Scientist: The target is an acyl-CoA thioester hydrolase: MPNEKPITDTYAWLLPTPHIMKWSVTPEQIDHYNHVNNVAYVSQLERVSWSHSMSLGLTIEIYQQLDRGMAISKHEIEYHAAALLGDNLLCATWIIECDRRLKLSRKFQFIRESDGVTVLTARTDFVCIALSSGKPKRMPEPFRDIYGKACLPSA

The starting design is a 76-residue minibinder: MRKIIEIRRDDGIYILRLDFEGDGPFEAELVAPSGREHRIIFNFPDDPEFALRAVRALLRLHGFSDEEIEEALRSQ

Predicted starting complex, target first:
């Protein structure tokens, strides 16, 4: 029997070709009202971002060798529904802007697997920095090439 | 309700903006002295207590202590 529809076709993703990581909510991630706390959501934004960058070939070692990183300049997080203990969330990210010089932006969407409800959407803006100084510095060739190619076309 | 709260810390002044408009979305934005911004928006039923928990979490994410959080929100 062929498999059921892939996750990219089953759920109402905001953009094409999401990079998806599954998150099973644990008790440590719950507030006293049994809702997932804000720190847990932010942690997962970072995890799916890193998962995507690594899948593109940008490892921690490469960042260190190049003395470059992508520092967050702005988070914008929109909560559409509460997630509860035991929920499985499909955490998606896309690169939606890359100027191939200093700036990169990601879009995020977390969907609850059980009912297809979007729990969260988010946008994070990044600036390329030198790791040694923390100051802005132009993207090296691997960042320009890899992030630039991964970035979705402009609308 | 719309409020702007200035919070003085060792590294400068943080600006916390809160926007609660009737049955509209709850919004909060924290701007660090460095210019780094963190904005949250809640697009589900109005719950002031849940909204306040989100604001506290936002401040904790930026390293505020419980004492700092209570002081910043007490005058509100």
């Amino acid at each position: 029997m062929p498999n059921e529809k892939p996750i990219t076709d089953t759920y109402a993703w905001l953009l094409p070709t999401p990079h998806i990581m599954k998150w099973s909510v644990t008790p440590e991630q719950i507030d006293h009202y049994n809702h997932v706390n804000n720190v847990a959501y932010v942690s997962q934004l970072e995890r799916v971002s890193w998962s995507h960058s690594m899948s593109l070939g940008l490892t921690i070692e490469i960042y260190q060798q190049l003395d470059r990183g992508m520092a967050i300049s702005k988070h914008e997080i929109e909560y559409h529904a509460a997630a509860l203990l035991g929920d499985n969330l499909l955490c998606a990210t896309w690169i939606i802007e890359c100027d191939r010089r200093l700036k990169l932006s990601r879009k995020f969407q977390f969907i609850r697997e059980s009912d297809g409800v979007t729990v969260l959407t988010a946008r994070t803006d990044f600036v390329c920095i030198a790791l040694s100084s923390g100051k802005p510095k132009r993207m090296p060739e691997p960042f320009r090439d890899i992030y630039g190619k991964a970035c979705l076309p402009s609308a | 309700m719309r409020k702007i709260i200035e919070i003085r810390r060792d590294d400068g002044i943080y600006i916390l903006r809160l926007d609660f408009e009737g049955d509209g979305p709850f919004e909060a934005e924290l701007v660090a002295p460095s210019g780094r911004e963190h904005r949250i928006i809640f697009n589900f039923p109005d719950d002031p207590e849940f909204a306040l928990r989100a604001v506290r979490a936002l401040l904790r994410l930026h390293g505020f202590s419980d004492e700092e959080i209570e002081e910043a929100l007490r005058s509100q």

Where do they meet?

Colleague: The binder's fourth strand pairs, backbone to backbone, with the target strand running from S73 to Y79. Its first helix lies against target D31, Y33, H35 and V42. All structures and binding outcomes here are computer predictions, not measurements.

Scientist: What happens with binder edits E to S at position 37, H to M at 38 and I to L at 40?

Colleague: That variant comes out ahead in the prediction and becomes the parent sequence, the base for further edits. All three sit on the pairing strand. S37 keeps its backbone hydrogen bonds but gives up a salt bridge to target K74. M38 stays on target H75 and leaves I77, while L40 reaches both I77 and Y79. Leucine branches farther from the backbone than isoleucine and may fit this hydrophobic patch better, though no edit is isolated.

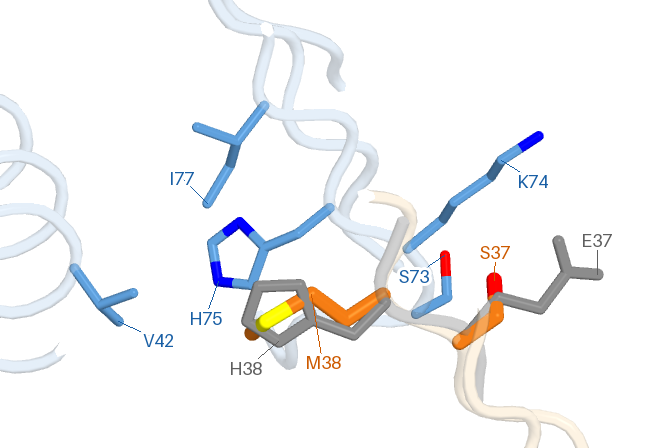
E to S at 37 and H to M at 38 near target K74, H75 and I77, with old side chains gray, new ones orange and target residues blue. These views use one predicted model apiece and draw its polar contacts as dashes; some don't hold up in repeat predictions, and the text doesn't count them.

Scientist: And M to H at position 38, L to E at 52 and A to V at 72?

Colleague: They are predicted to be harmful, so the parent sequence stays. Either residue at 38 rests on target H75, and helix positions 52 and 72 make no lasting target contact. However, binder R53 loses a hydrogen bond to target H35, and binder A54 leaves target N38. A charge replacing leucine may unsettle the first helix.

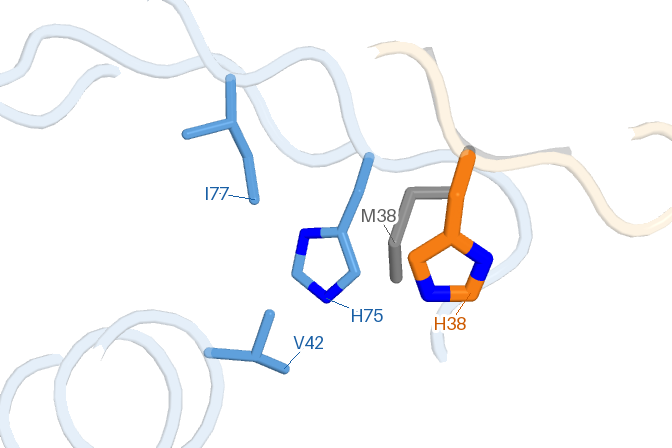
M to H at 38 beside target V42, H75 and I77.

Scientist: What about L to A at position 40 with R to E at 53?

Colleague: The pair comes out behind in the prediction. Alanine hardly reaches target I77 and Y79. On the helix, E53 loses arginine's salt bridge to target D31 and its contacts with Y33 and H35, although binder E49 picks up target Y33. Both lost packing and charge reversal could contribute.

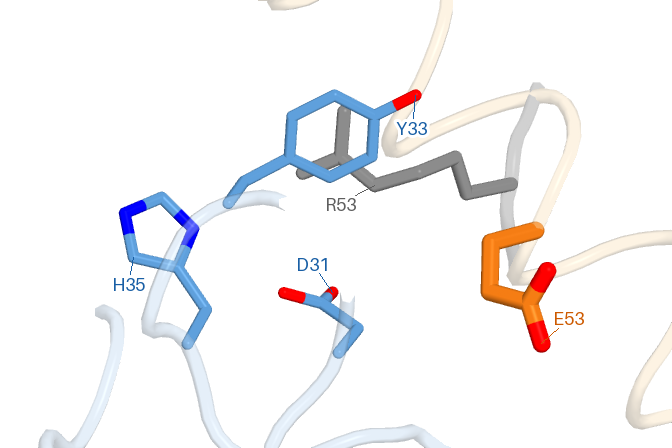
R to E at 53 near target D31, Y33 and H35.

Scientist: Suppose the strand takes S to E at position 37, L to I at 40 and I to L at 41.

Colleague: That is predicted to be very harmful. E37 regains the salt bridge to target K74, but binder R39 now lies near that same positive lysine. I40 loses target I77, while L41 keeps the old backbone bonds and packing on target E78. Restoring a salt bridge evidently doesn't ensure a better variant.

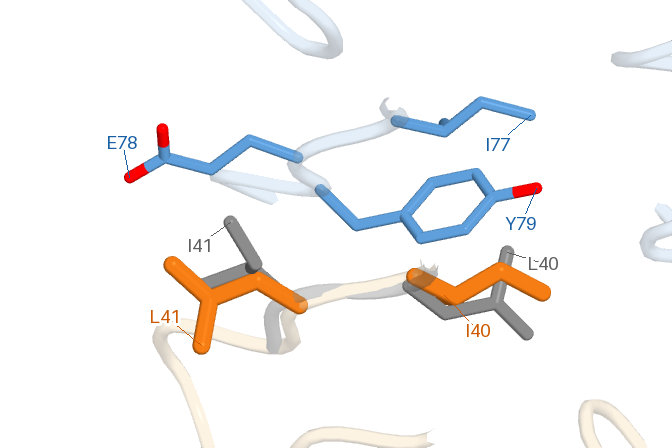
I to L at 41 and L to I at 40 against target I77, E78 and Y79.

Scientist: How about R to N at position 39, I to W at 41 and F to S at 50?

Colleague: It comes out far behind in the prediction, and the binder cannot be placed reliably, so its new contacts are unknown. In the parent sequence, these positions supply a salt bridge to target E76 and packing on E78 and H35. Disturbing strand and helix together may remove too much support.

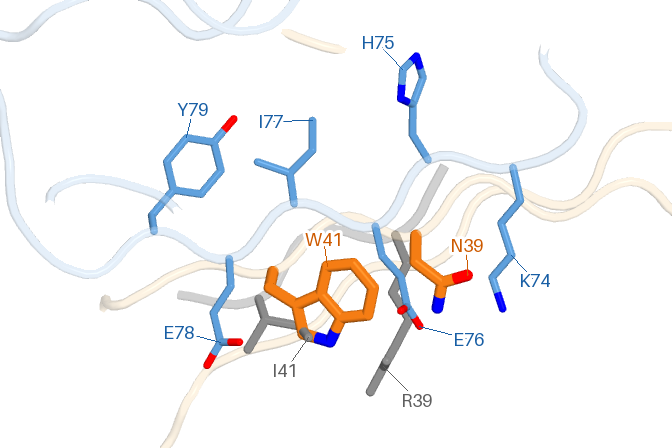
I to W at 41 and R to N at 39, laid onto the parent sequence's pose beside target K74 through Y79.

Scientist: What follows from M to I at position 38, F to Q at 44 and R to A at 53?

Colleague: The set is predicted to be harmful. I38 still touches target H75, but Q44 loses the loop's aromatic packing on target H80, A81 and A82. A53 keeps target Y33 without arginine's polar links to D31 and H35. New contacts from binder N43 and E49 apparently don't compensate.

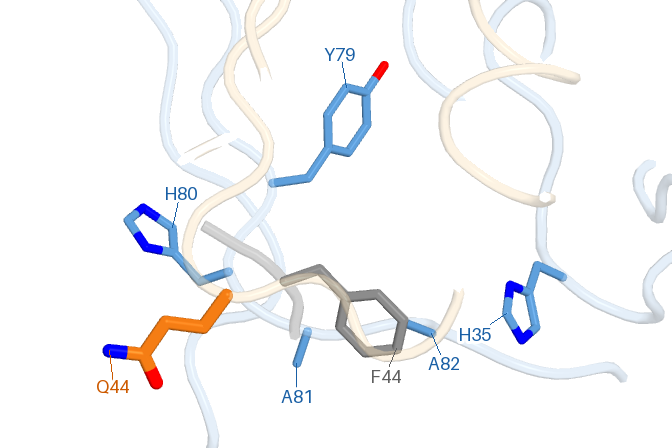
F to Q at 44 near target H80, A81 and A82.

Scientist: And R to I at position 36, S to E at 37 and F to N at 42?

Colleague: In the prediction, this variant comes out far behind. I36 only grazes target I72 and S73, where arginine packs, and N42 nearly loses target Y79. E37 again pairs with target K74. Losing phenylalanine's broad contact with the tyrosine is one plausible cost.

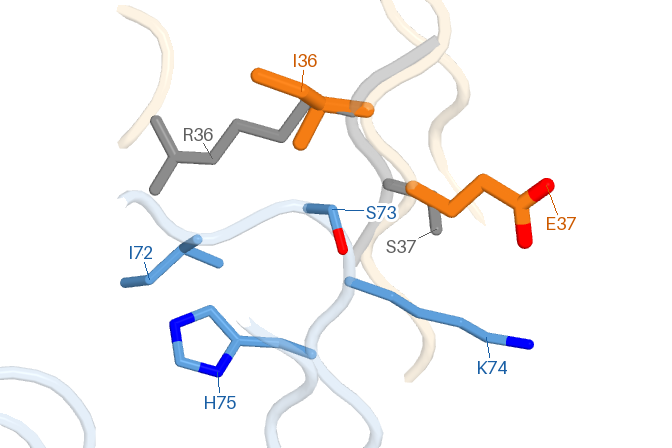
S to E at 37 and R to I at 36 along target I72 through H75.

Scientist: In the first helix, what about P to V at position 48, F to W at 50 and L to A at 58?

Colleague: These are predicted to be helpful, and all enter the parent sequence. Where phenylalanine touches target H35, the larger W50 spans H35 and Y79. V48, like the proline, has no stable target contact, and A58 just brushes target N38. Tryptophan's reach may matter, but so may changes within the helix.

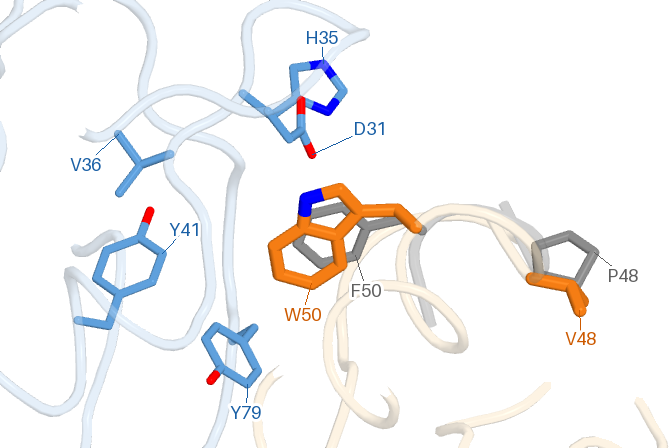
F to W at 50 and P to V at 48, with target D31, H35 and Y79.

Scientist: What of S to N at position 34, L to I at 61 and H to F at 62?

Colleague: The variant comes out ahead in the prediction and is the new parent sequence. I61 covers the same hydrophobic target residues as leucine, V39 and V42. Loop position 34 and helix position 62 hold no steady contact before or after, and binder R36 leaves target S73. The contacts don't explain this gain.

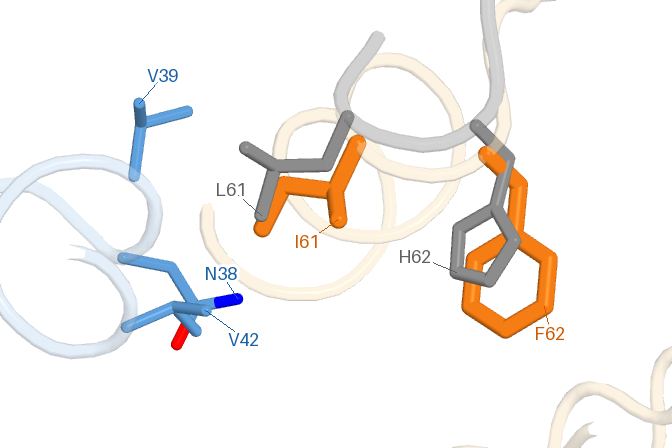
L to I at 61 and H to F at 62, with target N38, V39 and V42.

Scientist: Take R to N at position 39, I to Y at 41 and R to Q at 53.

Colleague: Together they are predicted to be harmful. Backbone pairing and packing survive, but the salt bridges to target E76 and D31 disappear, while binder W50 gains a hydrogen bond to that aspartate. Neutral amides may suit these acidic partners less well than arginine does.

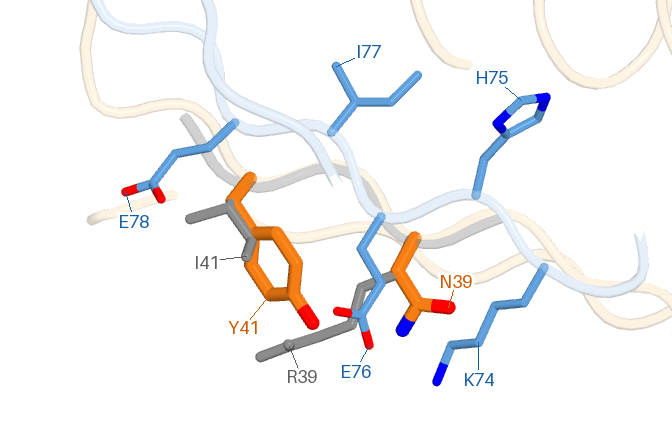
R to N at 39 and I to Y at 41 across from target E76, I77 and E78.

Scientist: How do L to Y at position 40, W to F at 50 and A to Y at 57 fare?

Colleague: They come out far behind in the prediction. Y40 retains target I77 and Y79, and F50 trades target H35 for N38 and Y79. Position 57 moves from target N38 onto V39 and V42, which binder I61 loses. The bulky Y57 may crowd its helix neighbor off that patch.

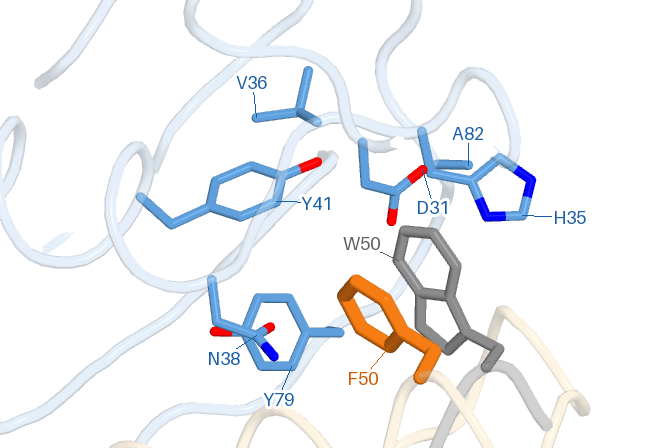
W to F at 50 among target H35, N38 and Y79.

Scientist: And I to V at position 41, F to S at 42 and I to A at 61?

Colleague: Shrinking all three is predicted to be very harmful. V41 keeps its strand contacts and S42 still touches target Y79, but A61 no longer reaches target V39 and V42. The salt bridge to target E76 and a hydrogen bond to H80 also go. Less buried hydrophobic surface is a likely contributor.

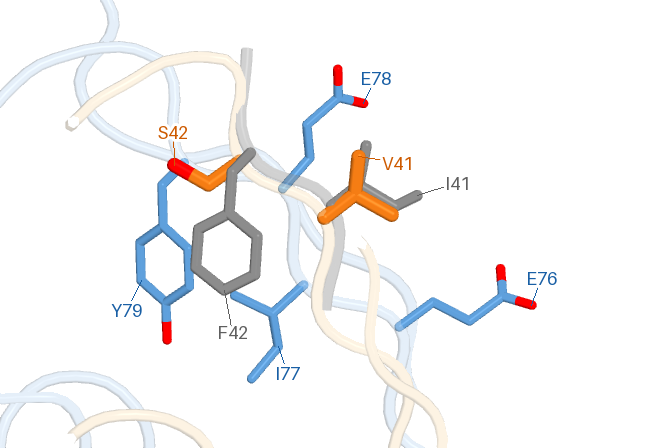
I to V at 41 and F to S at 42 beside target E76 through Y79.

Scientist: In the loop after the strand, what about N to H at position 43 and D to L at 46?

Colleague: This pair comes out ahead in the prediction and joins the parent sequence. H43 keeps hydrogen bonds to target E78 and Y79, loses one to H80, and shifts its packing from E78 and H80 to Y79 and H80. Binder F44 stops packing on target H80 and A81, and neither residue at 46 holds a target contact. Histidine's ring may fit well against the two target rings.

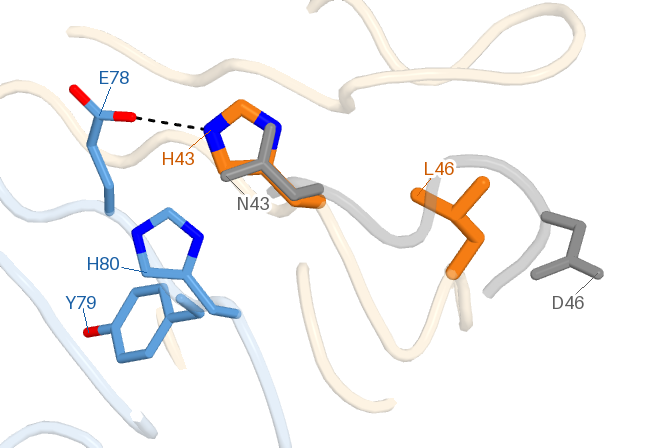
N to H at 43 and D to L at 46, with target E78, Y79 and H80.

Scientist: What does H to N at position 43 do alongside D to E at 47?

Colleague: The combination is predicted to be harmful. N43 packs against target E78 instead of Y79 and H80. Binder F44 packs on those rings but loses its backbone hydrogen bond to target Y79. With no lasting contact at 47, suspicion falls on position 43, without proof.

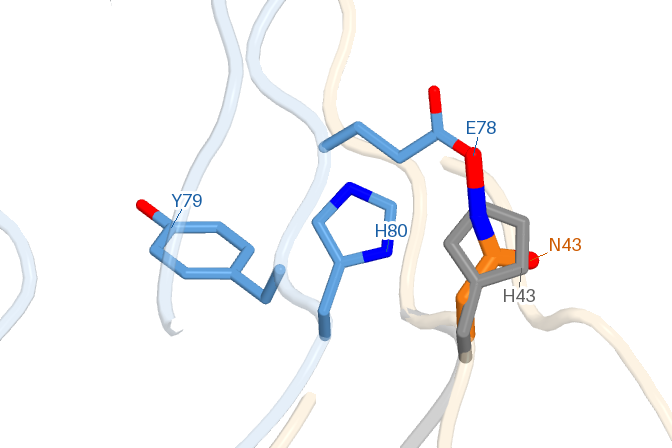
H to N at 43 beside target E78, Y79 and H80.

Scientist: Consider D to E at position 47, A to R at 51 and E to R at 71.

Colleague: That variant comes out far behind in the prediction. None of the old residues holds a target contact, and of the new ones only E47 skims target Y33. Yet binder H43 loses its packing on target Y79, binder F44 its backbone bond there, and binder I41 its contact with target E76. The effect looks indirect, perhaps through a shifted loop.

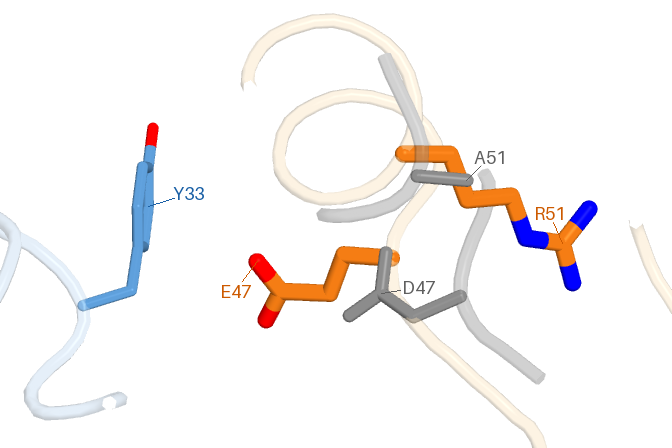
D to E at 47 and A to R at 51, with target Y33.

Scientist: And I to L at position 5, H to N at 43 and E to D at 70?

Colleague: These edits are predicted to be harmful. Positions 5 and 70, in the first strand and second helix, stay out of the interface. N43 again swaps target Y79 and H80 packing for E78, and binder F44 loses the same backbone bond. Seeing this with different companion edits strengthens the case for histidine.

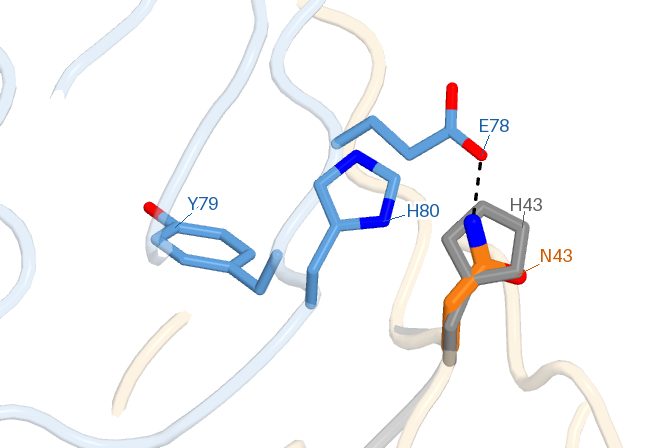
H to N at 43 near target E78, Y79 and H80.

Scientist: What about D to R at position 10, D to E at 47 and A to R at 51?

Colleague: They come out far behind in the prediction. Loop position 10 and helix position 51 still lack steady contacts, and E47 brushes target Y33. Binder I41 leaves target E76, while target Y79 loses binder W50's packing and F44's backbone bond. Both variants with R51 fare very poorly, suggesting that arginine fits badly there, at least alongside E47.

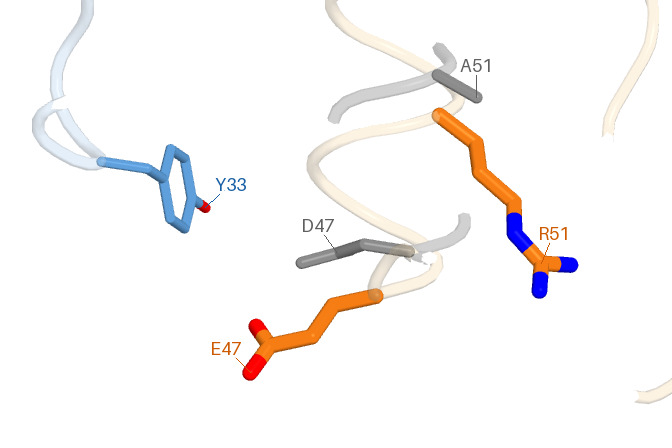
D to E at 47 and A to R at 51, shown with target Y33.

Scientist: Which design is best overall?

Colleague: The parent sequence carrying N34, S37, M38, L40, H43, L46, V48, W50, A58, I61 and F62 comes out far ahead of the start in the prediction, with a confidently modelled interface: MRKIIEIRRDDGIYILRLDFEGDGPFEAELVAPNGRSMRLIFHFPLDVEWALRAVRAALRIFGFSDEEIEEALRSQ

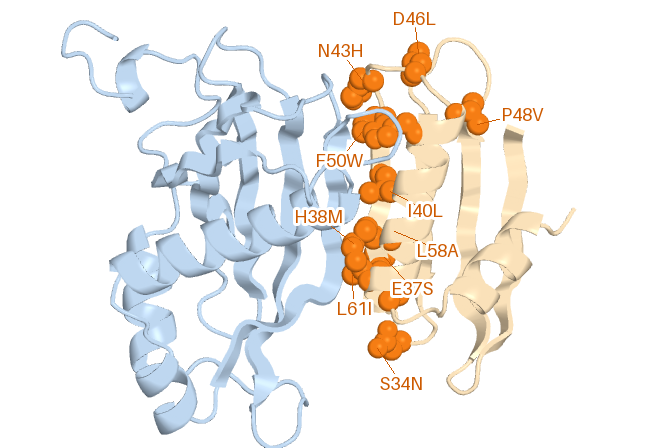
The whole final complex, with the target pale blue, the binder pale orange and side chains that differ from the start as orange spheres.

Scientist: So what does this target want from a binder?

Colleague: The predictions favor backbone pairing from binder positions 37 to 44 along target S73 to A81. Side-chain preferences are inferences, since the edits come in groups. They point to a small residue at 37, methionine at 38 against target H75, and arginine at 39 for target E76. Leucine at 40, isoleucine at 41, phenylalanine at 42 and histidine at 43 cover target E76 to H80, with Y79 at the center of the packing.

On the helix, they favor tryptophan at 50 spanning target H35 and Y79, a small residue at 57 beside target N38, and a branched hydrophobic one at 61 on target V42. They disfavor variants that shrink the hydrophobic anchors, restore glutamate at 37, add bulk at 57, or put charges at 51 or 52. Arginine at 53 also seems worth keeping: it has no steady contact in the final model, but every variant replacing it comes out behind in the prediction.